Target, acyl carrier protein from the Bacillus cereus group: MKSISNINDTIQKFVVEIEPRNQLPLELNSNFIDDLWFDSLSFIALIVSIETEYDIEINPENLVLDEIKTIEDLSILIFNTLKEKE
Starting binder, a minibinder of 91 residues: SPKNLTKKEKEEKRKEADKLFSQAVEKAYEKVEKYEKSPNEENRKEALNALLRAHIYYEILFIRDPWLGGEKSIKQYEEVEKVRKEIEEKQ

Co-folded model of the target and the binder:
Amino acid sequence: MKSISNINDTIQKFVVEIEPRNQLPLELNSNFIDDLWFDSLSFIALIVSIETEYDIEINPENLVLDEIKTIEDLSILIFNTLKEKE
Amino acid sequence: SPKNLTKKEKEEKRKEADKLFSQAVEKAYEKVEKYEKSPNEENRKEALNALLRAHIYYEILFIRDPWLGGEKSIKQYEEVEKVRKEIEEKQ
């Protein structure tokens, strides 16, 4: 079972790969749009990278930018998605 | 908004957006084909879920940033929505 801490680390790695202006370590409360230089394309690219990494499909009803704002928000969503798969 | 992007940067972002959206659309059509060949409840749910994913990708990518898309993306979106509604109406 992947821990939230492990998921946070994975998200941060992808964030830097997608938008290299970001440098590790990143804060869990970092906002994708406000703090991490993301646009809508960057966000979708991140989701695709995560889904490939964990071999999952995130429930599309949960992909709402107004509710998934920070690294921590996304980590919780991924953690819950992985638990549901079990 | 593209106001600070070079012509090359804009084209690169358009290609990436097209790639990501087209991949979601292609996956949706694979699930629809599977449902059409084997119409059970599990396959129906998978098809509807994949079509909804493509719909949401369109909204995130092209409603917020219309300059990223074009006629191809609009046609793909219209077909995705047509198929999604058809499957929903069967139940």

Acyl carrier proteins ferry growing acyl chains between enzymes. Every structure and outcome below was computed, not measured, and the real proteins may behave differently.

The site on the target combined an oily patch (L41, F43, I44, A45, I47, V48) with the proline P60, the polar S40, and several acidic residues, among them D39, E51, E57 and D66. The starting binder met it mainly with two helices. On helix 1, K13 paired its positive charge with the target's D39 and lay against L41, which E16 also touched. L20 packed on I44 and A45, and K27 formed a salt bridge with E57. On helix 2, N49, L52, R53 and I56 all rested on P60, with R53 also salt-bridged to E51. Further along, Y57 packed on I44 and V48, I60 on S40 and I44, L61 on L41 and I44, and R64 on L65. In the loop that followed, D65 hydrogen-bonded to S40.

When Y57→N and L61→W were introduced into the starting design, the first running best, predicted binding to the target declined by a wide margin. Both positions are on helix 2, where Y57 had packed on the target's I44 and V48, and L61 on L41 and I44. The model could no longer place the binder with confidence, so there were no new contacts to read. One likely factor is that asparagine, small and polar, offers little to an oily surface. The two edits came together, so neither can be blamed alone, and the running best stayed as it was.

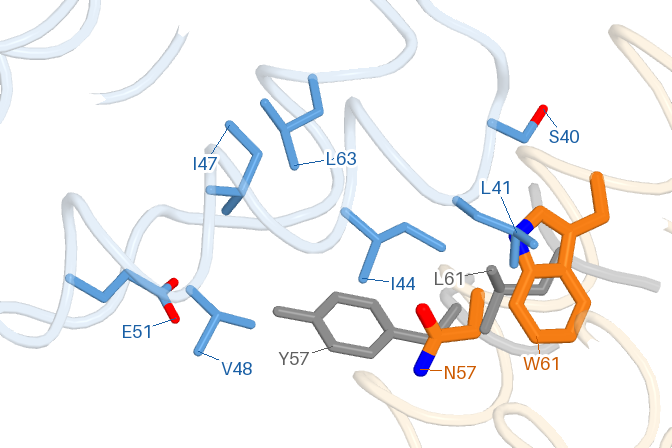
Y57→N and L61→W near the target's L41, I44 and V48, with the old side chains in gray, the new ones in orange and the target's residues in blue. In every panel, a dashed line is a polar contact in that particular model; some don't hold up in repeat predictions, and the text doesn't count them.

The E16→N, R53→E, L61→F variant's grip on the target was predicted to be far looser than before. In the running best, E16 on helix 1 touched the target's L41, R53 on helix 2 held E51 through a salt bridge and lay on P60, and L61 packed on L41 and I44. None of these could be traced afterward, because the predicted placement was unreliable. R53→E probably hurt, since it set a negative charge where a positive one had paired with acidic E51. The candidate was set aside.

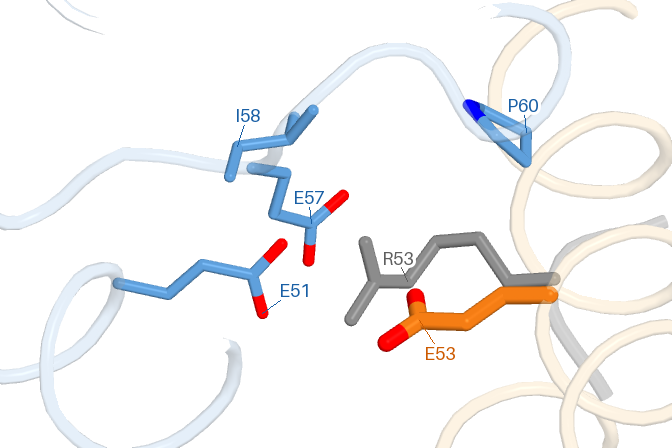
R53→E near the target's E51 and P60, with the variant laid onto the earlier design's pose.

Judged against the running best, E16→F with L61→W was predicted to confer greatly diminished binding to the target. E16 had touched the target's L41 from helix 1, and L61 had packed on L41 and I44 from helix 2. Again no dependable placement emerged. Tryptophan is much bulkier than leucine, and position 61 may not have had room for it, though the pairing with E16→F leaves that unproven. The running best did not change.

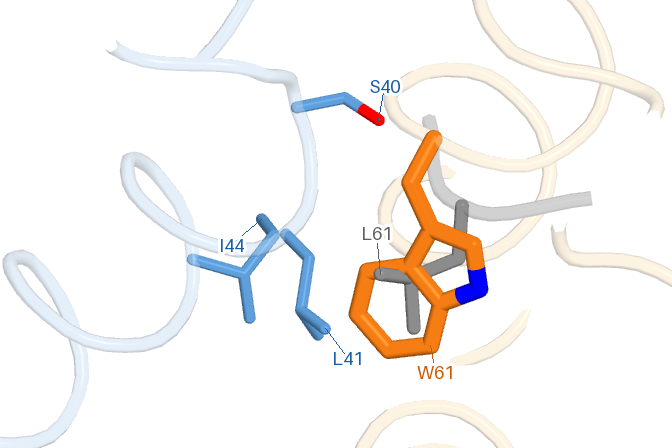
L61→W near the target's S40, L41 and I44.

With R53→K, I56→V and L68→E introduced, what we saw was steady predicted binding. On helix 2, K53 kept both the salt bridge to the target's E51 and the packing on P60, plausibly because lysine and arginine carry the same positive charge. V56 stayed on P60 and also reached the target's V64. In the loop, L68 had only grazed S40, and E68 made no lasting contact. Around them, L61 gained packing on S40, and W67 gained packing on D39 and a hydrogen bond to S40, while I60 lost its backbone hydrogen bond to S40 and R64 its packing on L65. The running best was kept.

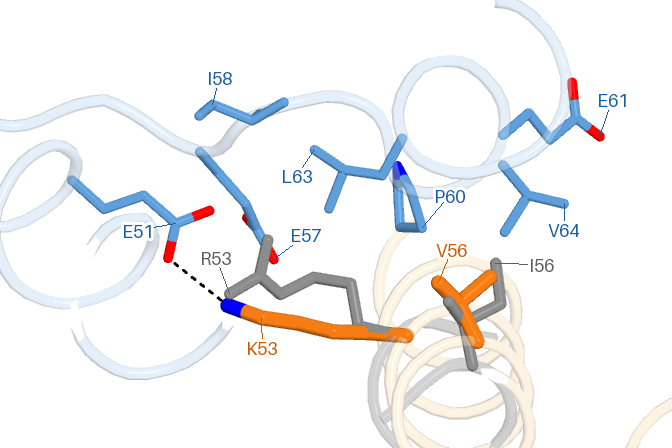
R53→K and I56→V near the target's E51, P60 and V64.

When E16→F, L52→V, R53→I and I56→V were introduced into the running best, binding to the target was predicted to decline. On helix 1, F16 held the target's L41 and added A45. On helix 2, V52 stayed on P60 but let go of E61, and V56 kept P60 and gained L63. I53 still lay on P60 but lost the salt bridge to E51, as an uncharged side chain must. That loss may have outweighed the added oily contacts, though four edits moved at once. The candidate was not carried forward.

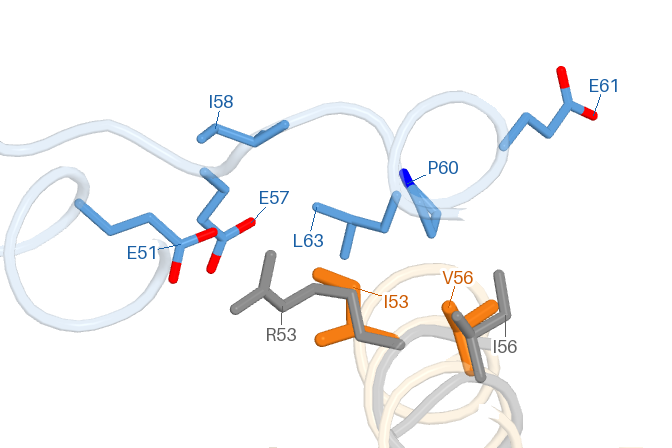
R53→I and I56→V near the target's E51, P60 and L63.

The A17→F, L61→E, D65→E, L68→A variant's grip on the target was modelled as far looser than before. In the running best, A17 on helix 1 just brushed the target's L41, L61 on helix 2 packed on L41 and I44, D65 in the loop hydrogen-bonded to S40, and L68 made slight contact with S40. The new placement could not be trusted. L61→E seems a poor fit on chemical grounds, since it brought a negative charge to an oily contact, but the other three edits clouded the picture. The running best stood.

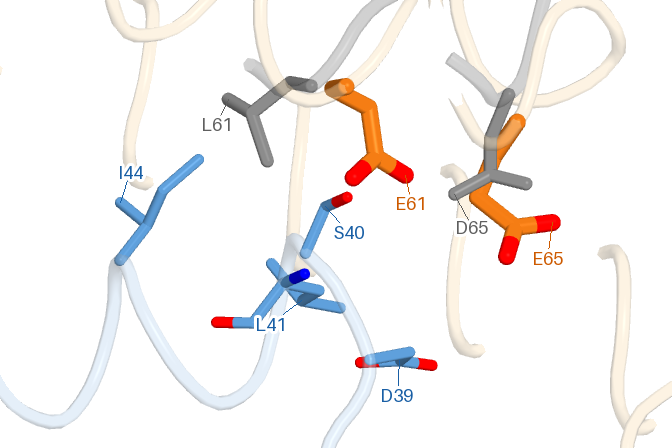
L61→E and D65→E near the target's S40, L41 and I44.

Judged against the running best, N49→T with I56→V was predicted to confer improved binding to the target. Both positions are on helix 2, and both new residues stayed on the target's P60, as their predecessors had. On helix 1, the unchanged L20 added packing on V48. Threonine is less polar than asparagine, which may suit a proline surface, but such small differences in contact do not fully explain the gain. I56→V had appeared in two earlier candidates without improvement, so it earns no separate credit. This candidate became the new running best.

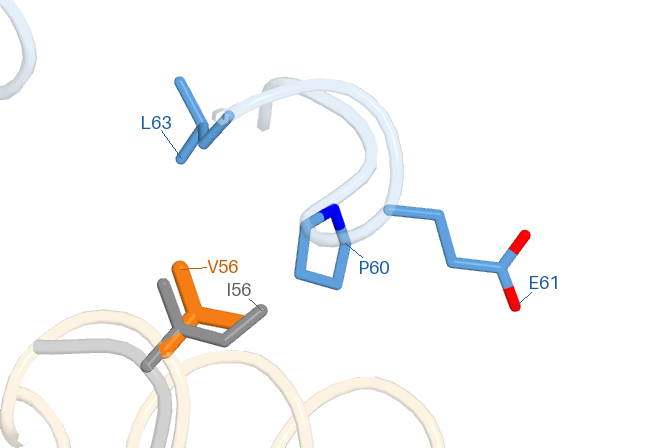
I56→V near the target's P60, E61 and L63.

With L20→V, D65→E and L68→H introduced, what we saw was tighter predicted binding. The contacts pointed both ways. On helix 1, L20 had packed on the target's I44, A45 and V48, whereas V20 only skimmed L41 and I44. In the loop, E65 kept the hydrogen bond to S40, added one to that residue's backbone, and packed against it, perhaps because glutamate is longer than aspartate. H68 gave up a slight touch on L41. Elsewhere, I60 gained S40 and W67 gained D39 and L41, while Y57 lost V48 and a hydrogen bond to E51. The three edits cannot be separated here, and together they formed the new running best.

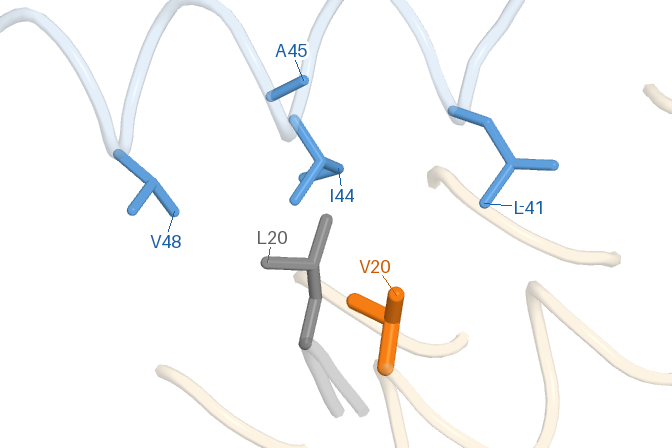
L20→V near the target's L41, I44, A45 and V48.

When V20→L, R64→G and E65→D were introduced into the running best, binding to the target was predicted to decline. L20 packed on the target's I44 and A45 again, and Y57 regained V48 and its hydrogen bond to E51. Against that, D65 kept only one hydrogen bond to S40, I60 lost S40 and F43, and W67 lost L41. G64, at the end of helix 2, could not keep R64's salt bridge with D66, having no side chain to do so. That may have contributed, but no single edit was isolated. The running best remained in place.

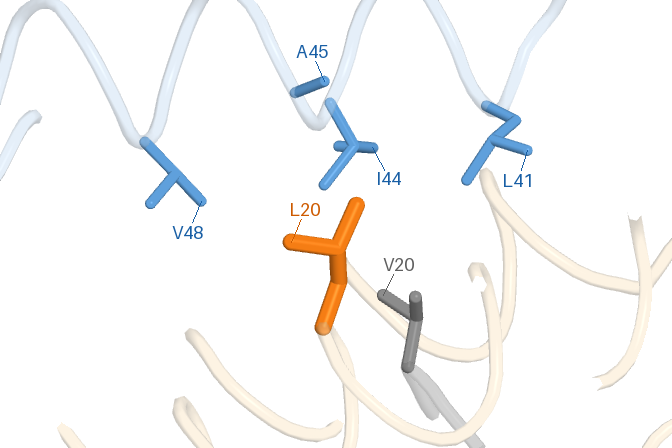
V20→L near the target's L41, I44, A45 and V48.

The K13→Q, I60→V, L61→F, E65→I variant's grip on the target was predicted to be far looser than before. In the running best, K13 on helix 1 was salt-bridged to the target's D39 and packed on L41. On helix 2, I60 packed on S40, F43 and I44, and L61 on L41 and I44, while E65 in the loop held S40. The model found no placement it could support. Isoleucine cannot hydrogen-bond through its side chain, so E65→I probably cost the hold on S40, though its share of the damage is unknown. The candidate was dropped.

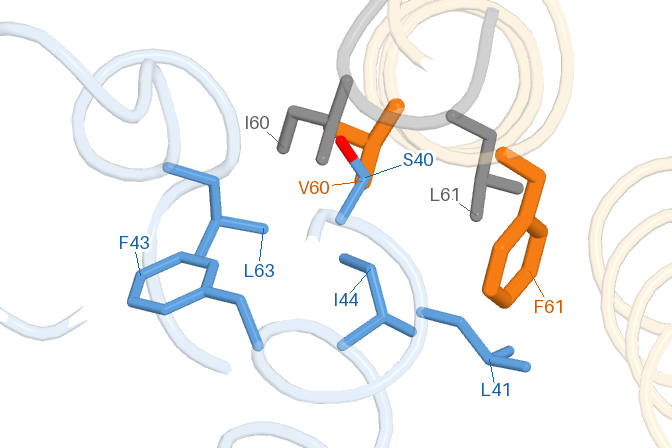
I60→V and L61→F near the target's L41, F43 and I44.

Judged against the running best, V20→L, Y57→F, E65→D and H68→L together were predicted to confer improved binding to the target. On helix 1, L20 packed on the target's I44, A45 and V48. On helix 2, Y57 had touched only I44, and F57 covered I44, I47 and V48. D65 kept one hydrogen bond to S40, L68 grazed S40 and L41, and W67 lost D39 and L41. Three of these edits restored residues from the previous running best, so Y57→F was the only net difference from that design. Having passed it in two predicted steps, the new sequence gives F57 a clear claim to credit. Phenylalanine lacks tyrosine's polar hydroxyl, which may suit this oily patch. This was the new running best.

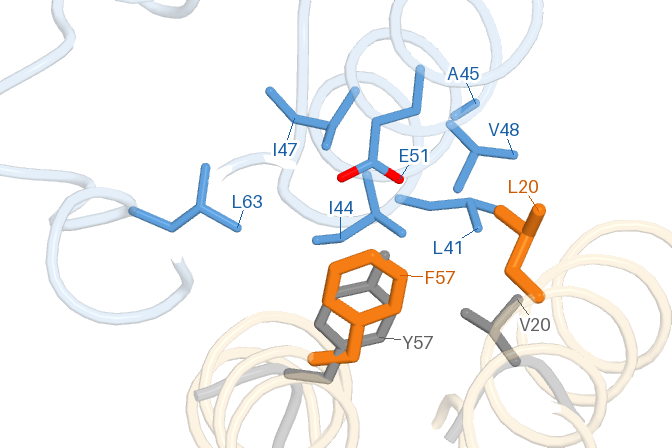
V20→L and Y57→F near the target's I44, A45, I47 and V48.

With H55→Q, R64→G and V83→I introduced, what we saw was steady predicted binding. H55 on helix 2 and V83 on helix 3 had no lasting contact with the target, and neither did their replacements. R64 had packed on the target's L65, and G64 lost that contact entirely. The contact may therefore have been worth little, unless another edit made up for it. The running best was retained.

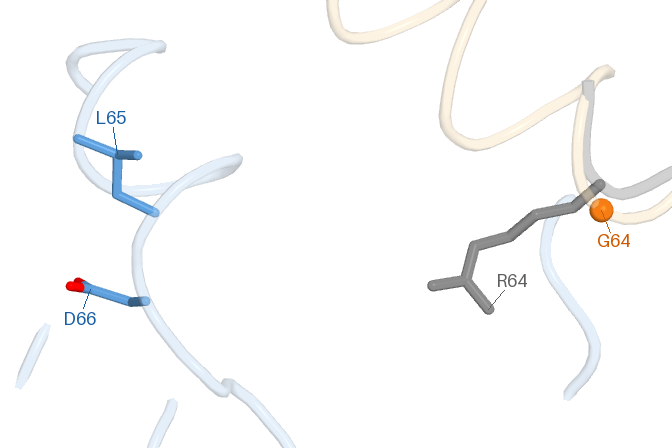
R64→G near the target's L65 and D66.

When K13→Y, L20→F, T49→Y and I60→V were introduced into the running best, binding to the target was predicted to decline. Many contacts grew. F20 added L41 to the target residues L20 had covered, Y49 hydrogen-bonded to the backbones of E57 and N59 while packing on N59 and P60, and L52 gained E61. V60 gained a backbone hydrogen bond to S40 but lost F43. Y13 still lay on L41 but, being uncharged, gave up the salt bridge with D39, which may be part of the reason. F57 also lost I47, and R64 lost L65. The candidate was not adopted.

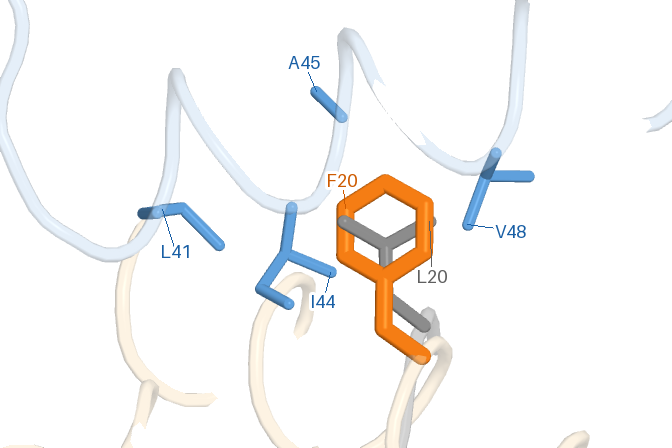
L20→F near the target's L41, I44, A45 and V48.

The R53→Y, I60→K variant's grip on the target was predicted to be far looser than before, even though its placement could be read. On helix 2, Y53 exchanged the salt bridge with the target's E51 for a hydrogen bond, and packed on E51 and P60. K60 gained a salt bridge with D66, a hydrogen bond to the backbone of L63 and a backbone hydrogen bond to S40, and it kept I44 but lost F43. Meanwhile V56 lost P60, F57 lost I47, and R64 lost L65. A charged lysine probably fits poorly where isoleucine had met oily residues, and its new polar bonds did not make up the difference. The running best held.

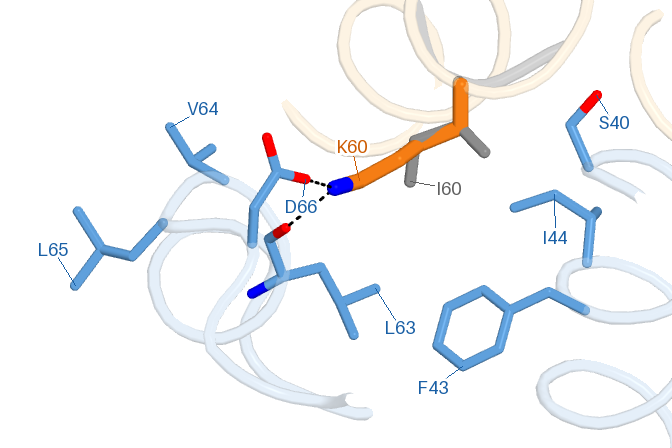
I60→K near the target's S40, F43, I44, L63 and D66.

Judged against the running best, K13→R, A17→L, L52→I and R53→Q together were predicted to confer greatly diminished binding to the target. In the running best, K13 was salt-bridged to the target's D39 and packed on L41, A17 skimmed L41, L52 rested on P60, and R53 joined E51 and P60. No reliable placement followed. Glutamine has no charge to pair with E51, so R53→Q is a plausible contributor. R13 kept its positive charge, so lost charge at position 13 cannot be the explanation. The candidate went no further.

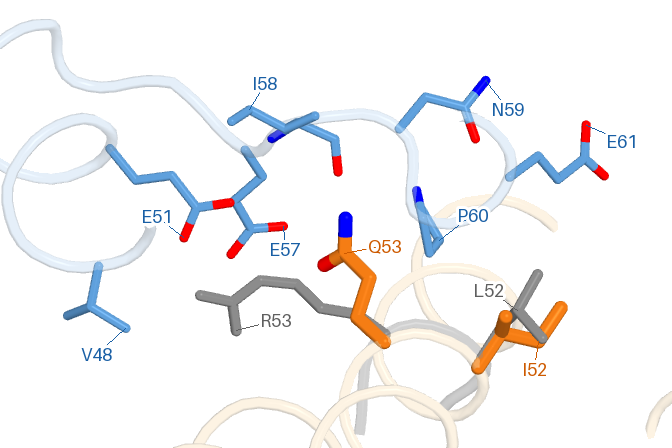
L52→I and R53→Q near the target's E51, P60 and E61, with the variant laid onto the earlier design's pose.

With R53→W, I60→D and D65→H introduced, what we saw was much looser predicted binding. R53 had held the target's E51 and P60 and I60 had packed on F43 and I44, both from helix 2, while D65 in the loop had hydrogen-bonded to S40. The placement became too uncertain to interpret. I60→D put a negative charge where an oily side chain had packed, a likely penalty, though the other two edits may have mattered as much. The running best was unchanged.

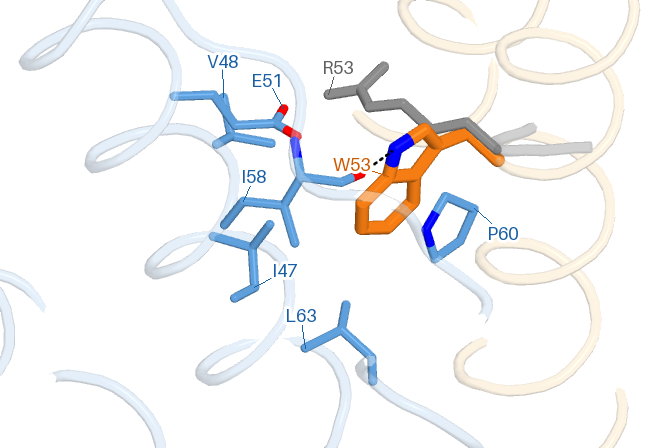
R53→W near the target's V48, E51 and P60.

When K13→Q, I60→V, L61→A and L68→M were introduced into the running best, predicted binding to the target declined sharply. K13 had paired with the target's D39 and lain on L41, I60 had packed on F43 and I44, L61 on L41 and I44, and L68 had lightly touched S40 and L41. None of this could be followed into a dependable new placement. Alanine is much smaller than leucine, so L61→A probably left L41 and I44 poorly covered. With four edits together, that remains an inference, and the candidate was rejected.

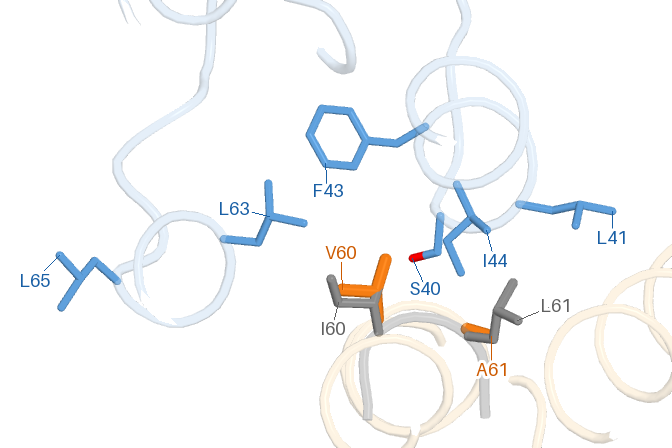
I60→V and L61→A near the target's L41, F43 and I44.

The K13→M, E16→Y, L20→W, T49→W variant's grip on the target was predicted to be looser than before. On helix 1, M13 and Y16 both stayed on the target's L41, but M13 lost the salt bridge with D39. W20 kept I44 and lost A45 and V48, perhaps because tryptophan is too bulky to settle where leucine had. On helix 2, W49 hydrogen-bonded to E57 and packed on E57, I58, N59 and P60. R53 also gained E57 and I60 gained L65, while F57 lost I47 and R64 lost L65. The running best stayed in place.

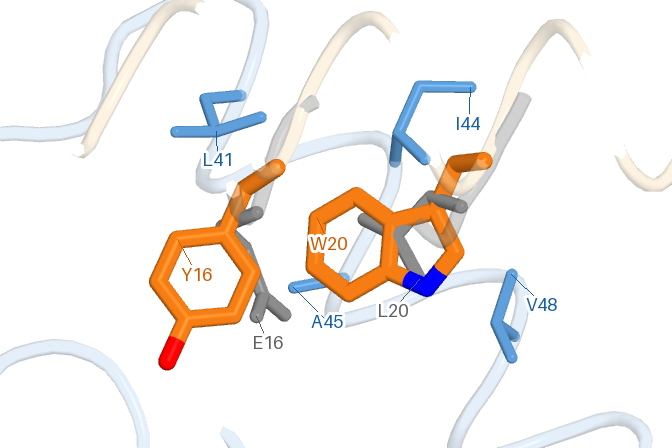
E16→Y and L20→W near the target's L41, I44, A45 and V48.

Judged against the running best, I63→V with E89→A was predicted to confer no real change in binding to the target. I63 is on helix 2 and E89 on helix 3, and neither had a lasting contact with the target before or after. With no contact at stake, there was probably little for these edits to alter. The running best was kept.

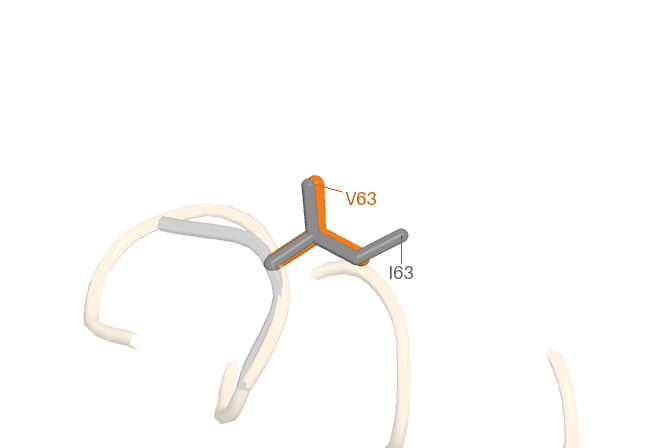
I63→V on the binder's helix 2, with no target residue close enough to be drawn.

The overall best was the candidate that brought in Y57→F. It differed from the starting design by N49→T, I56→V and Y57→F, and was predicted to bind far more tightly.

Best design: SPKNLTKKEKEEKRKEADKLFSQAVEKAYEKVEKYEKSPNEENRKEALTALLRAHVFYEILFIRDPWLGGEKSIKQYEEVEKVRKEIEEKQ

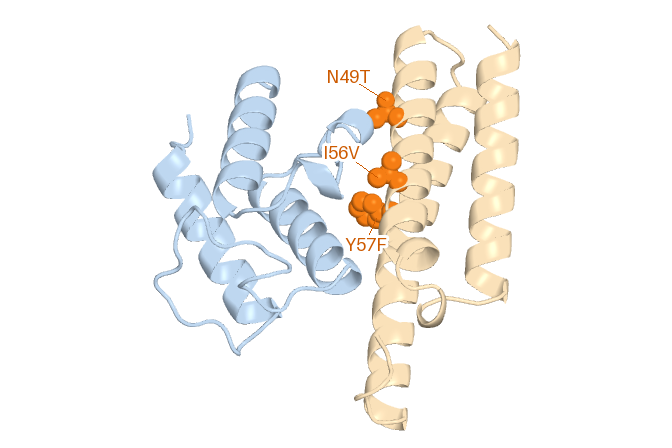
The whole final complex, with the target in pale blue, the binder in pale orange, and the side chains that differ from the start as orange spheres.

What does this target want from a binder? The predictions favor an oily core facing L41, F43, I44, I47 and V48. At position 57 they prefer phenylalanine, the best-supported choice of all. At 61 they favor leucine: tryptophan, phenylalanine, glutamate and alanine all coincided with large predicted losses, though always alongside other edits. Isoleucine looks best at 60, where valine, lysine and aspartate never appeared in an improved candidate. At 20, leucine or valine could serve, while candidates with phenylalanine or tryptophan fared worse.

Around that core, charge should match charge. Position 53 favors arginine or lysine, which can pair with E51; candidates with glutamate, glutamine, isoleucine, tyrosine or tryptophan there all lost ground. Lysine at 13, facing D39, is the safest choice, though its edits were never tested alone. At 65, aspartate or glutamate can hold S40, and candidates with isoleucine or histidine did much worse.

Against P60, the predictions favor modest side chains, with threonine at 49, leucine at 52 and valine at 56. Larger aromatics at 49 gained contacts but came in weaker candidates. Position 64 is less certain, since glycine there accompanied one decline and one steady result. Above all, the predictions advise against putting charge into the oily core, reversing the charge facing E51, or counting on extra contacts alone to raise the predicted affinity.